# Substitutions in a minibinder against a Methylobacterium integron protein

The target is an integron protein from an unclassified Methylobacterium, possibly a single domain of it.

Target sequence: MNVPILMRGAIGEDACSETGKVIEVDPGIESFLPVQSGPGETPFREIGRLHNGDAVKVCEKIGPWIGIVYGSAPLGCRTTILVPVEQAYTGPCDHGWIMARNVNIDTK

The site combines strand residues, including E60, K61, I62 and W97, with loops: the N-terminal stretch from M1 to L6, the segment from P39 to F44, and G63, P64 and E86. An 84-residue minibinder meets it mainly through its second and third helices.

Starting binder sequence: MSKKKLSKKGRKVESKKLRKELKKILDSYLELARKSGVSELRIRILRRAFENAIKEIEHSSLEELEKMKRSLYKQYREMKEEAQ

Predicted structure:
């Protein structure tokens, strides 16, 4: 069951307002942070994997869960386009949900 | 773990009970989200996702209903702590 990432932003603004790096993933040879299909565990499921130091764009927050866009695409992730009405992310990059505790927000 | 030797009729009764409990927890979770500033569009999307998941679990899958109940209650508590 997938819960879409919702976006909203005026022209010239990034609709995913903050960027950060993944932190606090338990160390180990095959350690990873599961990216969930929705903001929680069950009934949501793992749809991706992240590691300490991976870059993410933070688009929204529901309690301790944040909706992120991550990865790359040849023409970018399209998070900086005009999105005047709250709507689902339909861009080419990966997206999903992780806990806010696992992201260190970049300072400006 | 409790004994799981329920009859077919007993499993249907327990399934209906768990589904009812799940819907109550879901309502509480979504109301907390609304009070925490989550948009009405987001609320509708979340409700739809959870309700579809509950519907997809068949009556014979009591274990999955219980797992979902525990998970949703945990999510509710985590949001409540964040809101305080």

All structures and binding effects described here are model predictions, not experimental findings. Each candidate is compared with the parent sequence, the best design up to that point. Residues below belong to the binder unless assigned to the target.

## F to L at position 50, I to F at position 57

In helix 2, F50 rests against target P43 and F44, while I57 makes no steady contact. The pair of substitutions is predicted to be beneficial and is carried forward. L50 keeps the same partners, F57 reaches target T42 and P43, and S71 gains contact with target E41. Wider nonpolar coverage of this loop plausibly helps, though neither substitution is isolated.

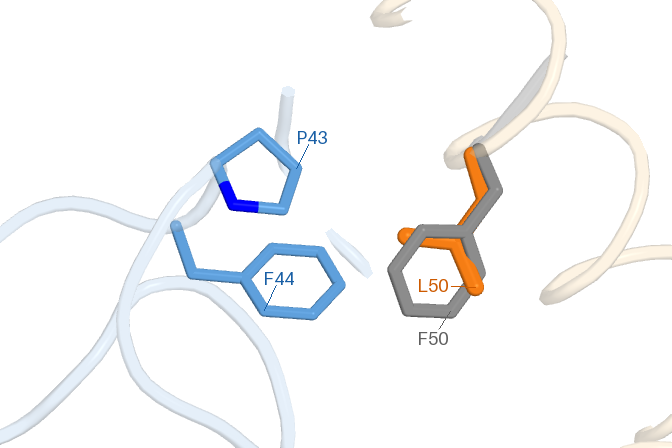
F to L at position 50 beside target P43 and F44, with the old side chain gray, the new one orange and target residues blue. Each close-up shows one of several predicted models, with close polar atoms joined by dashes; the text follows the consensus of the predictions, so the two can differ.

## L to F at position 41, L to K at position 46

L41 lies against target L6 and E86, and L46, also in helix 2, against target P39. This candidate scores far below the parent sequence. The model cannot place it reliably, leaving its contacts unknown. A charge at a nonpolar contact or crowding by the ring could be responsible.

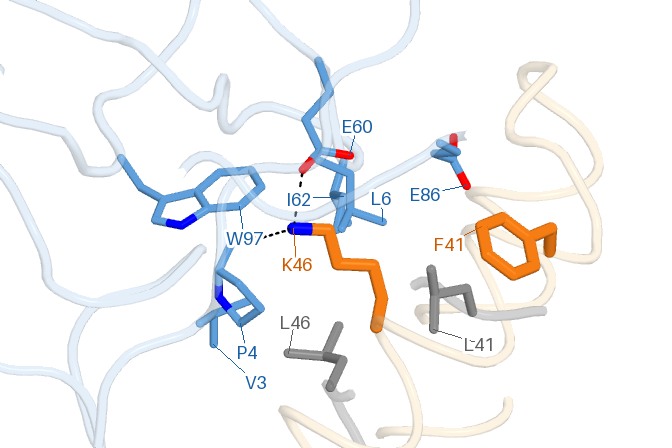
L to K at position 46 and L to F at position 41, with target residues including V3, L6, I62 and E86.

## E to V at position 56, M to Y at position 68

E56 only grazes target M1, whereas M68, in helix 3, covers target T42 and P43. The change is predicted to be neutral, and the parent sequence stays. Both new residues keep those contacts, though S71 loses target E41. The loop apparently accommodates an aromatic ring at 68.

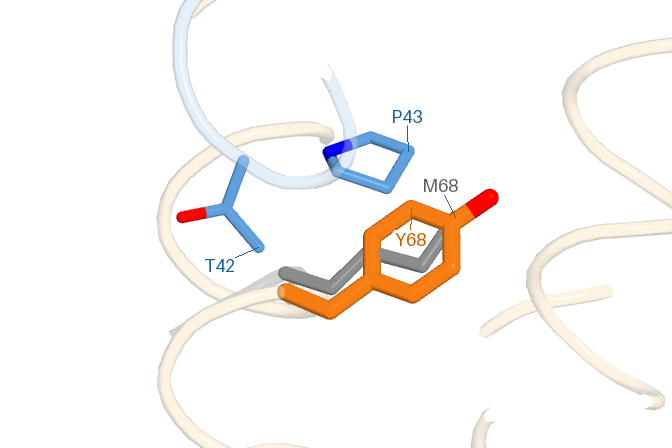
M to Y at position 68, with target T42 and P43.

## M to F at position 68, Q to N at position 75

M68 contacts target T42 and P43, and Q75, further along helix 3, lies against target G40 and hydrogen-bonds to its backbone. Predicted affinity increases, so this candidate becomes the parent sequence. F68 keeps both partners, and the shorter N75 bonds to the backbone of target P39 instead. The ring's fit against proline, the shifted hydrogen bond, or both may contribute.

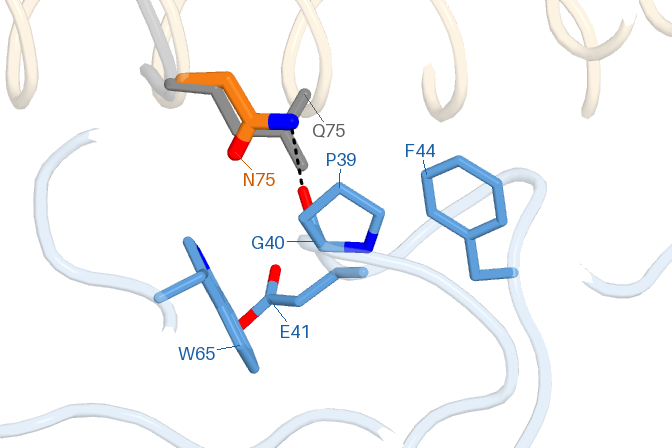
Q to N at position 75, with target P39, G40, E41, F44 and W65.

## A to F at position 49, L to R at position 50

A49 brushes target M1 and V3, and L50 sits against target P43 and F44. Together the substitutions are predicted to be strongly deleterious. No dependable binding arrangement emerges. Arginine probably suits the nonpolar patch poorly, and phenylalanine may lack room at 49.

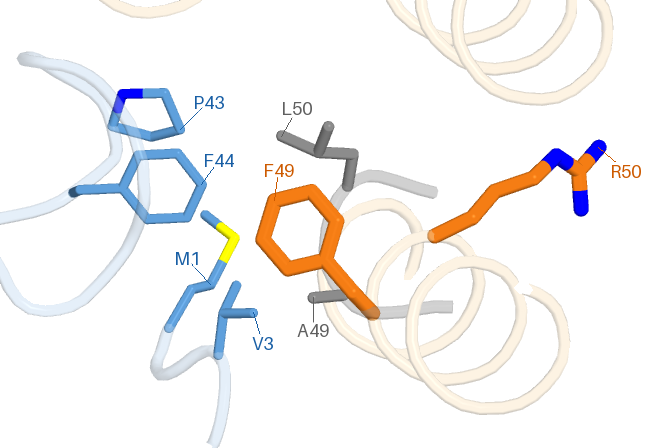
A to F at position 49 and L to R at position 50, with target M1, V3, P43 and F44.

## R to W at position 42, E to D at position 82

R42, in helix 2, hydrogen-bonds to the backbone of target P4, forms a salt bridge with target E60 and lies along target L6, I62 and W97. E82, in helix 3, pairs with target K61 and touches target G63. Predicted affinity decreases sharply. W42 retains only the nonpolar contacts, while D82 keeps the salt bridge but loses target G63. A bulky ring beside the target's acidic E60 may be costly, as may the shorter reach at 82.

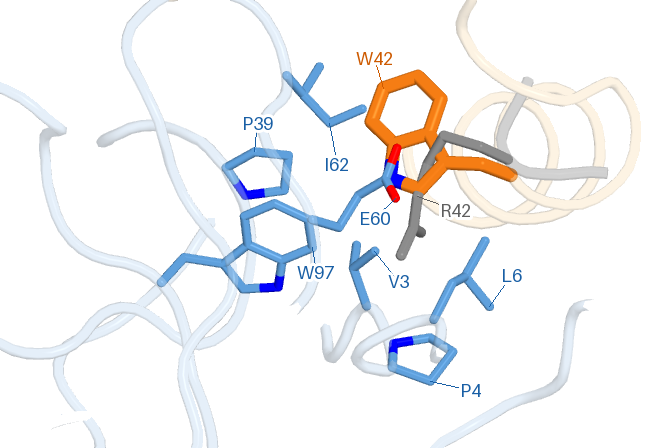
R to W at position 42, with target residues including P4, L6, E60, I62 and W97.

## R to V at position 42, E to T at position 82

Again, R42 bridges to target E60 amid its other contacts, and E82 to target K61. The candidate scores far below the parent sequence. V42 touches only target L6 and I62, T82 skims target G63 and P64, and L46 gains target I62. Losing both salt bridges may matter, as may introducing β-branched residues, which suit helices poorly.

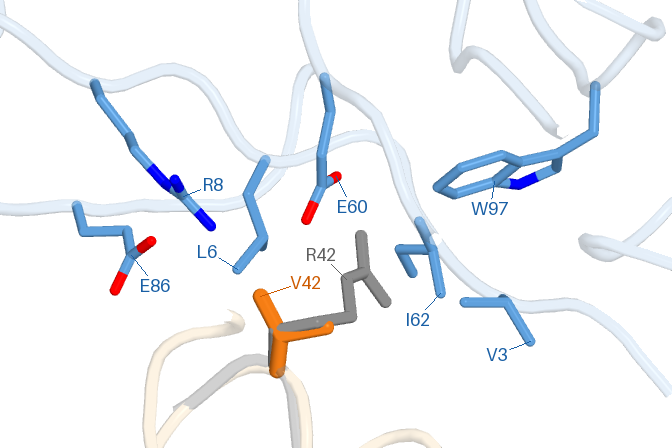
R to V at position 42, with target residues including L6, E60, I62 and W97.

## R to A at position 42, F to M at position 68

R42 spans target P4, L6, E60, I62 and W97, while F68 covers target T42 and P43. Predicted affinity is essentially unchanged, and the parent sequence is retained. A42 makes only faint contact, and M68 keeps both partners. V38 and L46 now reach target I62, and L46 also gains target F44, although L46 loses target V3 and E82 loses target G63. This repacking may compensate for the arginine, whose salt bridge appears dispensable.

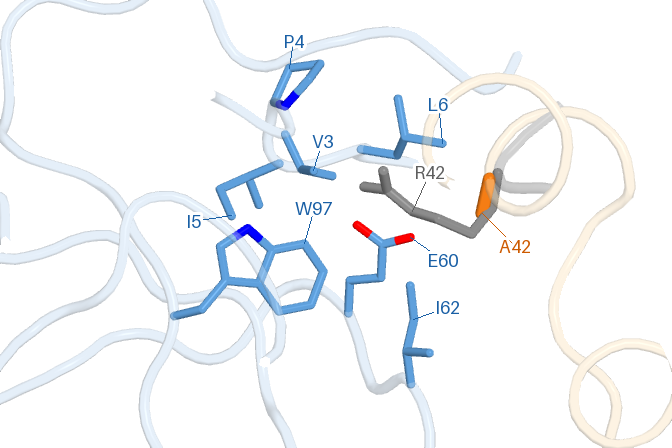
R to A at position 42, with target residues including P4, L6, E60, I62 and W97.

## N to L at position 75, E to R at position 82

N75 hydrogen-bonds to the backbone of target P39, and E82 contacts target K61 and G63. This candidate scores level with the parent sequence and is not adopted. L75 lies against target G40, while R82 covers target G63 and P64 but brings a like charge near target K61. New packing may offset the lost polar interactions, neither of which seems essential.

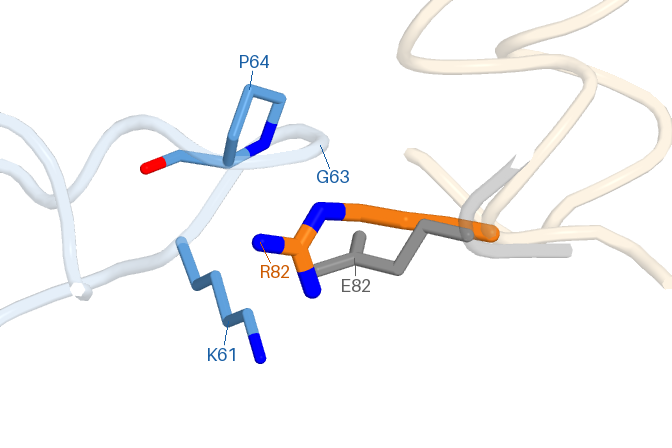
E to R at position 82, with target K61, G63 and P64.

## R to N at position 42, K to R at position 67

R42 pairs with target E60 and lies along the nearby nonpolar residues, and K67, in helix 3, leans on target T42. The predicted effect is neutral, leaving the parent sequence in place. N42 hydrogen-bonds to target E60 and keeps target L6 and I62, L46 gains target I62, and R67 hardly reaches target T42. Position 42 thus seems to accept alanine or asparagine, whereas the tryptophan and valine results remain entangled with changes at 82.

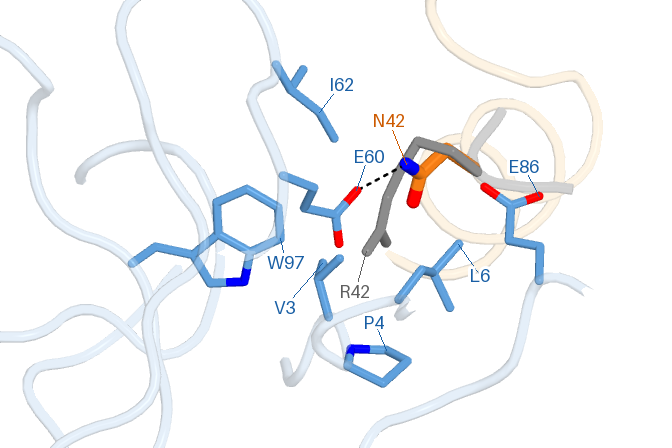
R to N at position 42, with target residues including P4, L6, E60, I62 and W97.

## L to M at position 41, F to I at position 68

L41 contacts target L6 and E86, and F68 target T42 and P43. These substitutions are predicted to diminish binding. M41 keeps its partners, but I68 holds only target P43, and F57 loses both target T42 and P43. Thinner coverage of that loop is a likely cause, although M41 may contribute.

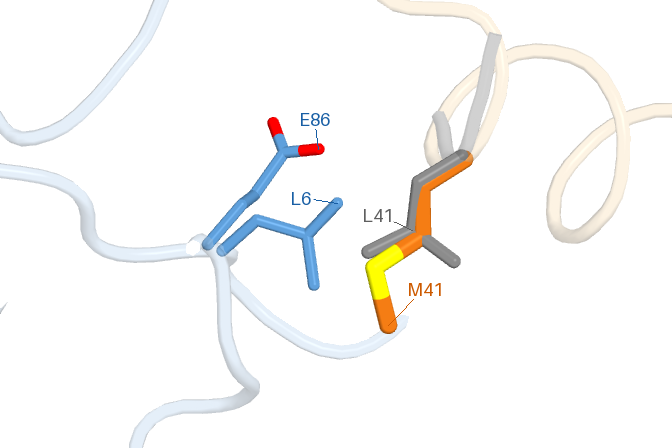
L to M at position 41, with target L6 and E86.

## A to G at position 49, L to A at position 50

A49 lies at the edge of target M1 and V3, and L50 covers target P43 and F44. A large decrease in affinity is predicted. Both new residues merely graze target M1, A53 loses it, and E82 loses target G63, while L46 gains target I62. Alanine is probably too short for the patch that leucine or phenylalanine covers, and glycine may also loosen the helix.

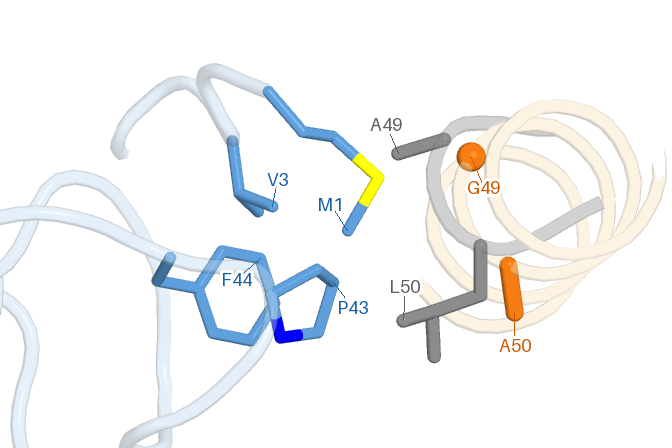
L to A at position 50 and A to G at position 49, with target M1, V3, P43 and F44.

## F to M at position 68, N to G at position 75

F68 rests on target T42 and P43, and N75 bonds to the backbone of target P39. The candidate scores below the parent sequence. M68 keeps only target P43, G75 has no steady contact, and M79 loses target I62. Since methionine at 68 and leucine at 75 each appear in a neutral candidate, suspicion falls on glycine, which offers no side chain and tends to destabilize helices.

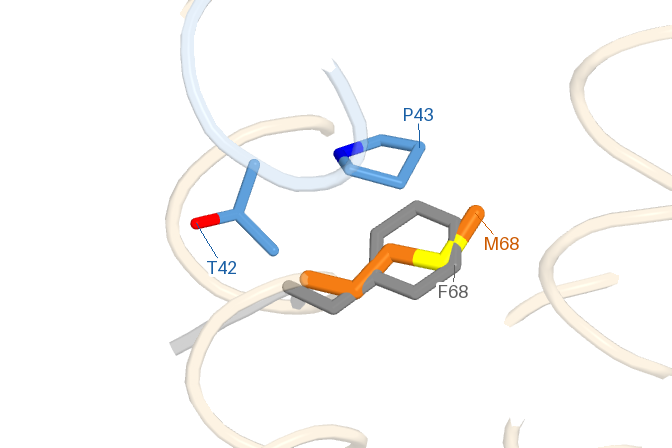
F to M at position 68, with target T42 and P43.

## L to M at position 41, S to T at position 71

L41 sits against target L6 and E86. S71, in helix 3, touches target E41 and T42 and hydrogen-bonds to the latter's backbone. Predicted affinity decreases. Both new residues keep their neighbors, but T71 lacks the hydrogen bond, perhaps because its methyl group restricts how the hydroxyl can point. M41 is present in both this and an earlier lower-scoring candidate, so it may share responsibility.

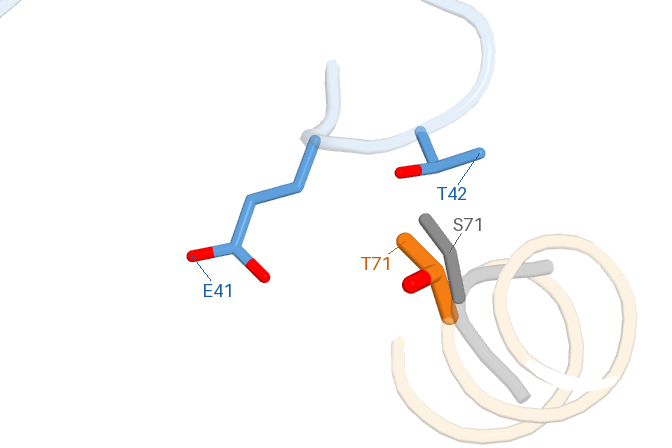
S to T at position 71, with target E41 and T42.

## E to D at position 56, F to N at position 68

E56 makes marginal contact with target M1, and F68 covers target T42 and P43. The pair is predicted to diminish binding greatly. D56 has no steady contact, N68 scarcely reaches the loop, F57 loses its contacts there, and N75 loses its hydrogen bond. A small polar residue at 68 probably cannot support this region, though aspartate may also weaken helix 2.

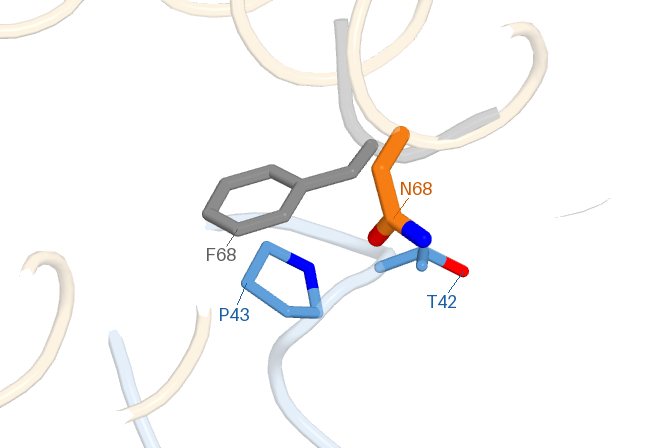
F to N at position 68, with target T42 and P43.

## L to W at position 46, M to Q at position 79

L46 fits against target V3 and P39, and M79, in helix 3, against target I62 and G63. This combination is predicted to be strongly deleterious. The position of the binder is too uncertain to assign contacts. Tryptophan may overfill its space, while glutamine puts a polar group at a nonpolar contact.

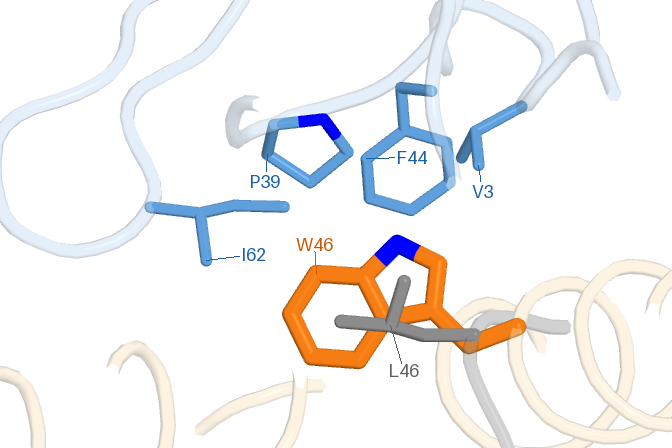
L to W at position 46, with target V3, P39, F44 and I62.

## L to A at position 46, F to L at position 68

L46 touches target V3 and P39, and F68 target T42 and P43. The candidate scores far below the parent sequence, again without a trustworthy model of the complex. Lysine, tryptophan and alanine at 46 all accompany this result, suggesting a need for a medium-sized nonpolar residue, although each comes with another substitution.

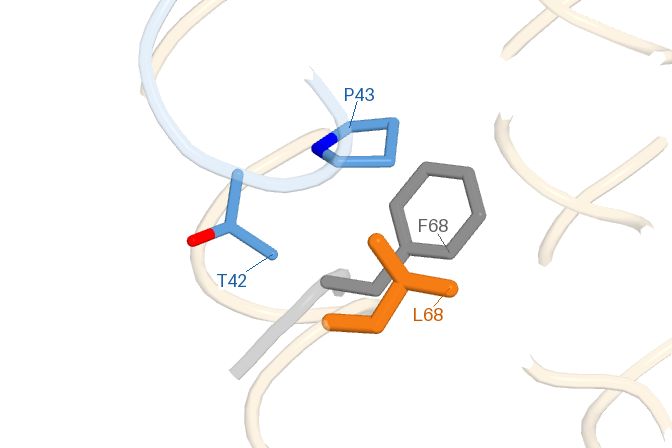
F to L at position 68, with target T42 and P43.

## The resulting design

The best design carries F to L at position 50, I to F at position 57, M to F at position 68 and Q to N at position 75. It scores far above the starting design, and its interface is predicted with confidence.

Final binder sequence: MSKKKLSKKGRKVESKKLRKELKKILDSYLELARKSGVSELRIRILRRALENAIKEFEHSSLEELEKFKRSLYKNYREMKEEAQ

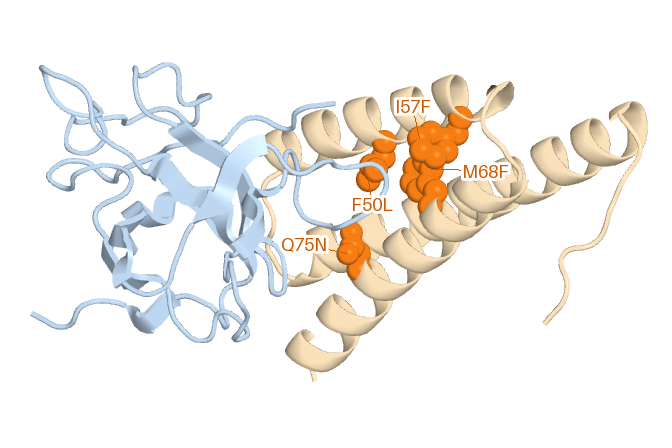
The final complex, with the target pale blue, the binder pale orange and side chains that differ from the start as orange spheres.

## What the target asks of a binder

The predictions favor nonpolar coverage of the target loop from P39 to F44: leucine at 46 and 50, phenylalanine at 57, and phenylalanine or a similarly large residue at 68. Serine at 71 and asparagine at 75 add hydrogen bonds to that loop's backbone, and K74 pairs with target E41. On either side, L41 and I45 cover target L6, and M79 covers target I62.

The salt bridges from R42 and E82 appear negotiable, since alanine or asparagine at 42 and arginine at 82 occur in neutral candidates, although changing both positions together scores poorly. The predictions argue against charge or large size changes at 46, arginine or alanine at 50, asparagine at 68, glycine at 49 or 75, and, more tentatively, methionine at 41 and threonine at 71. Because every candidate changes two positions, these preferences remain inferences.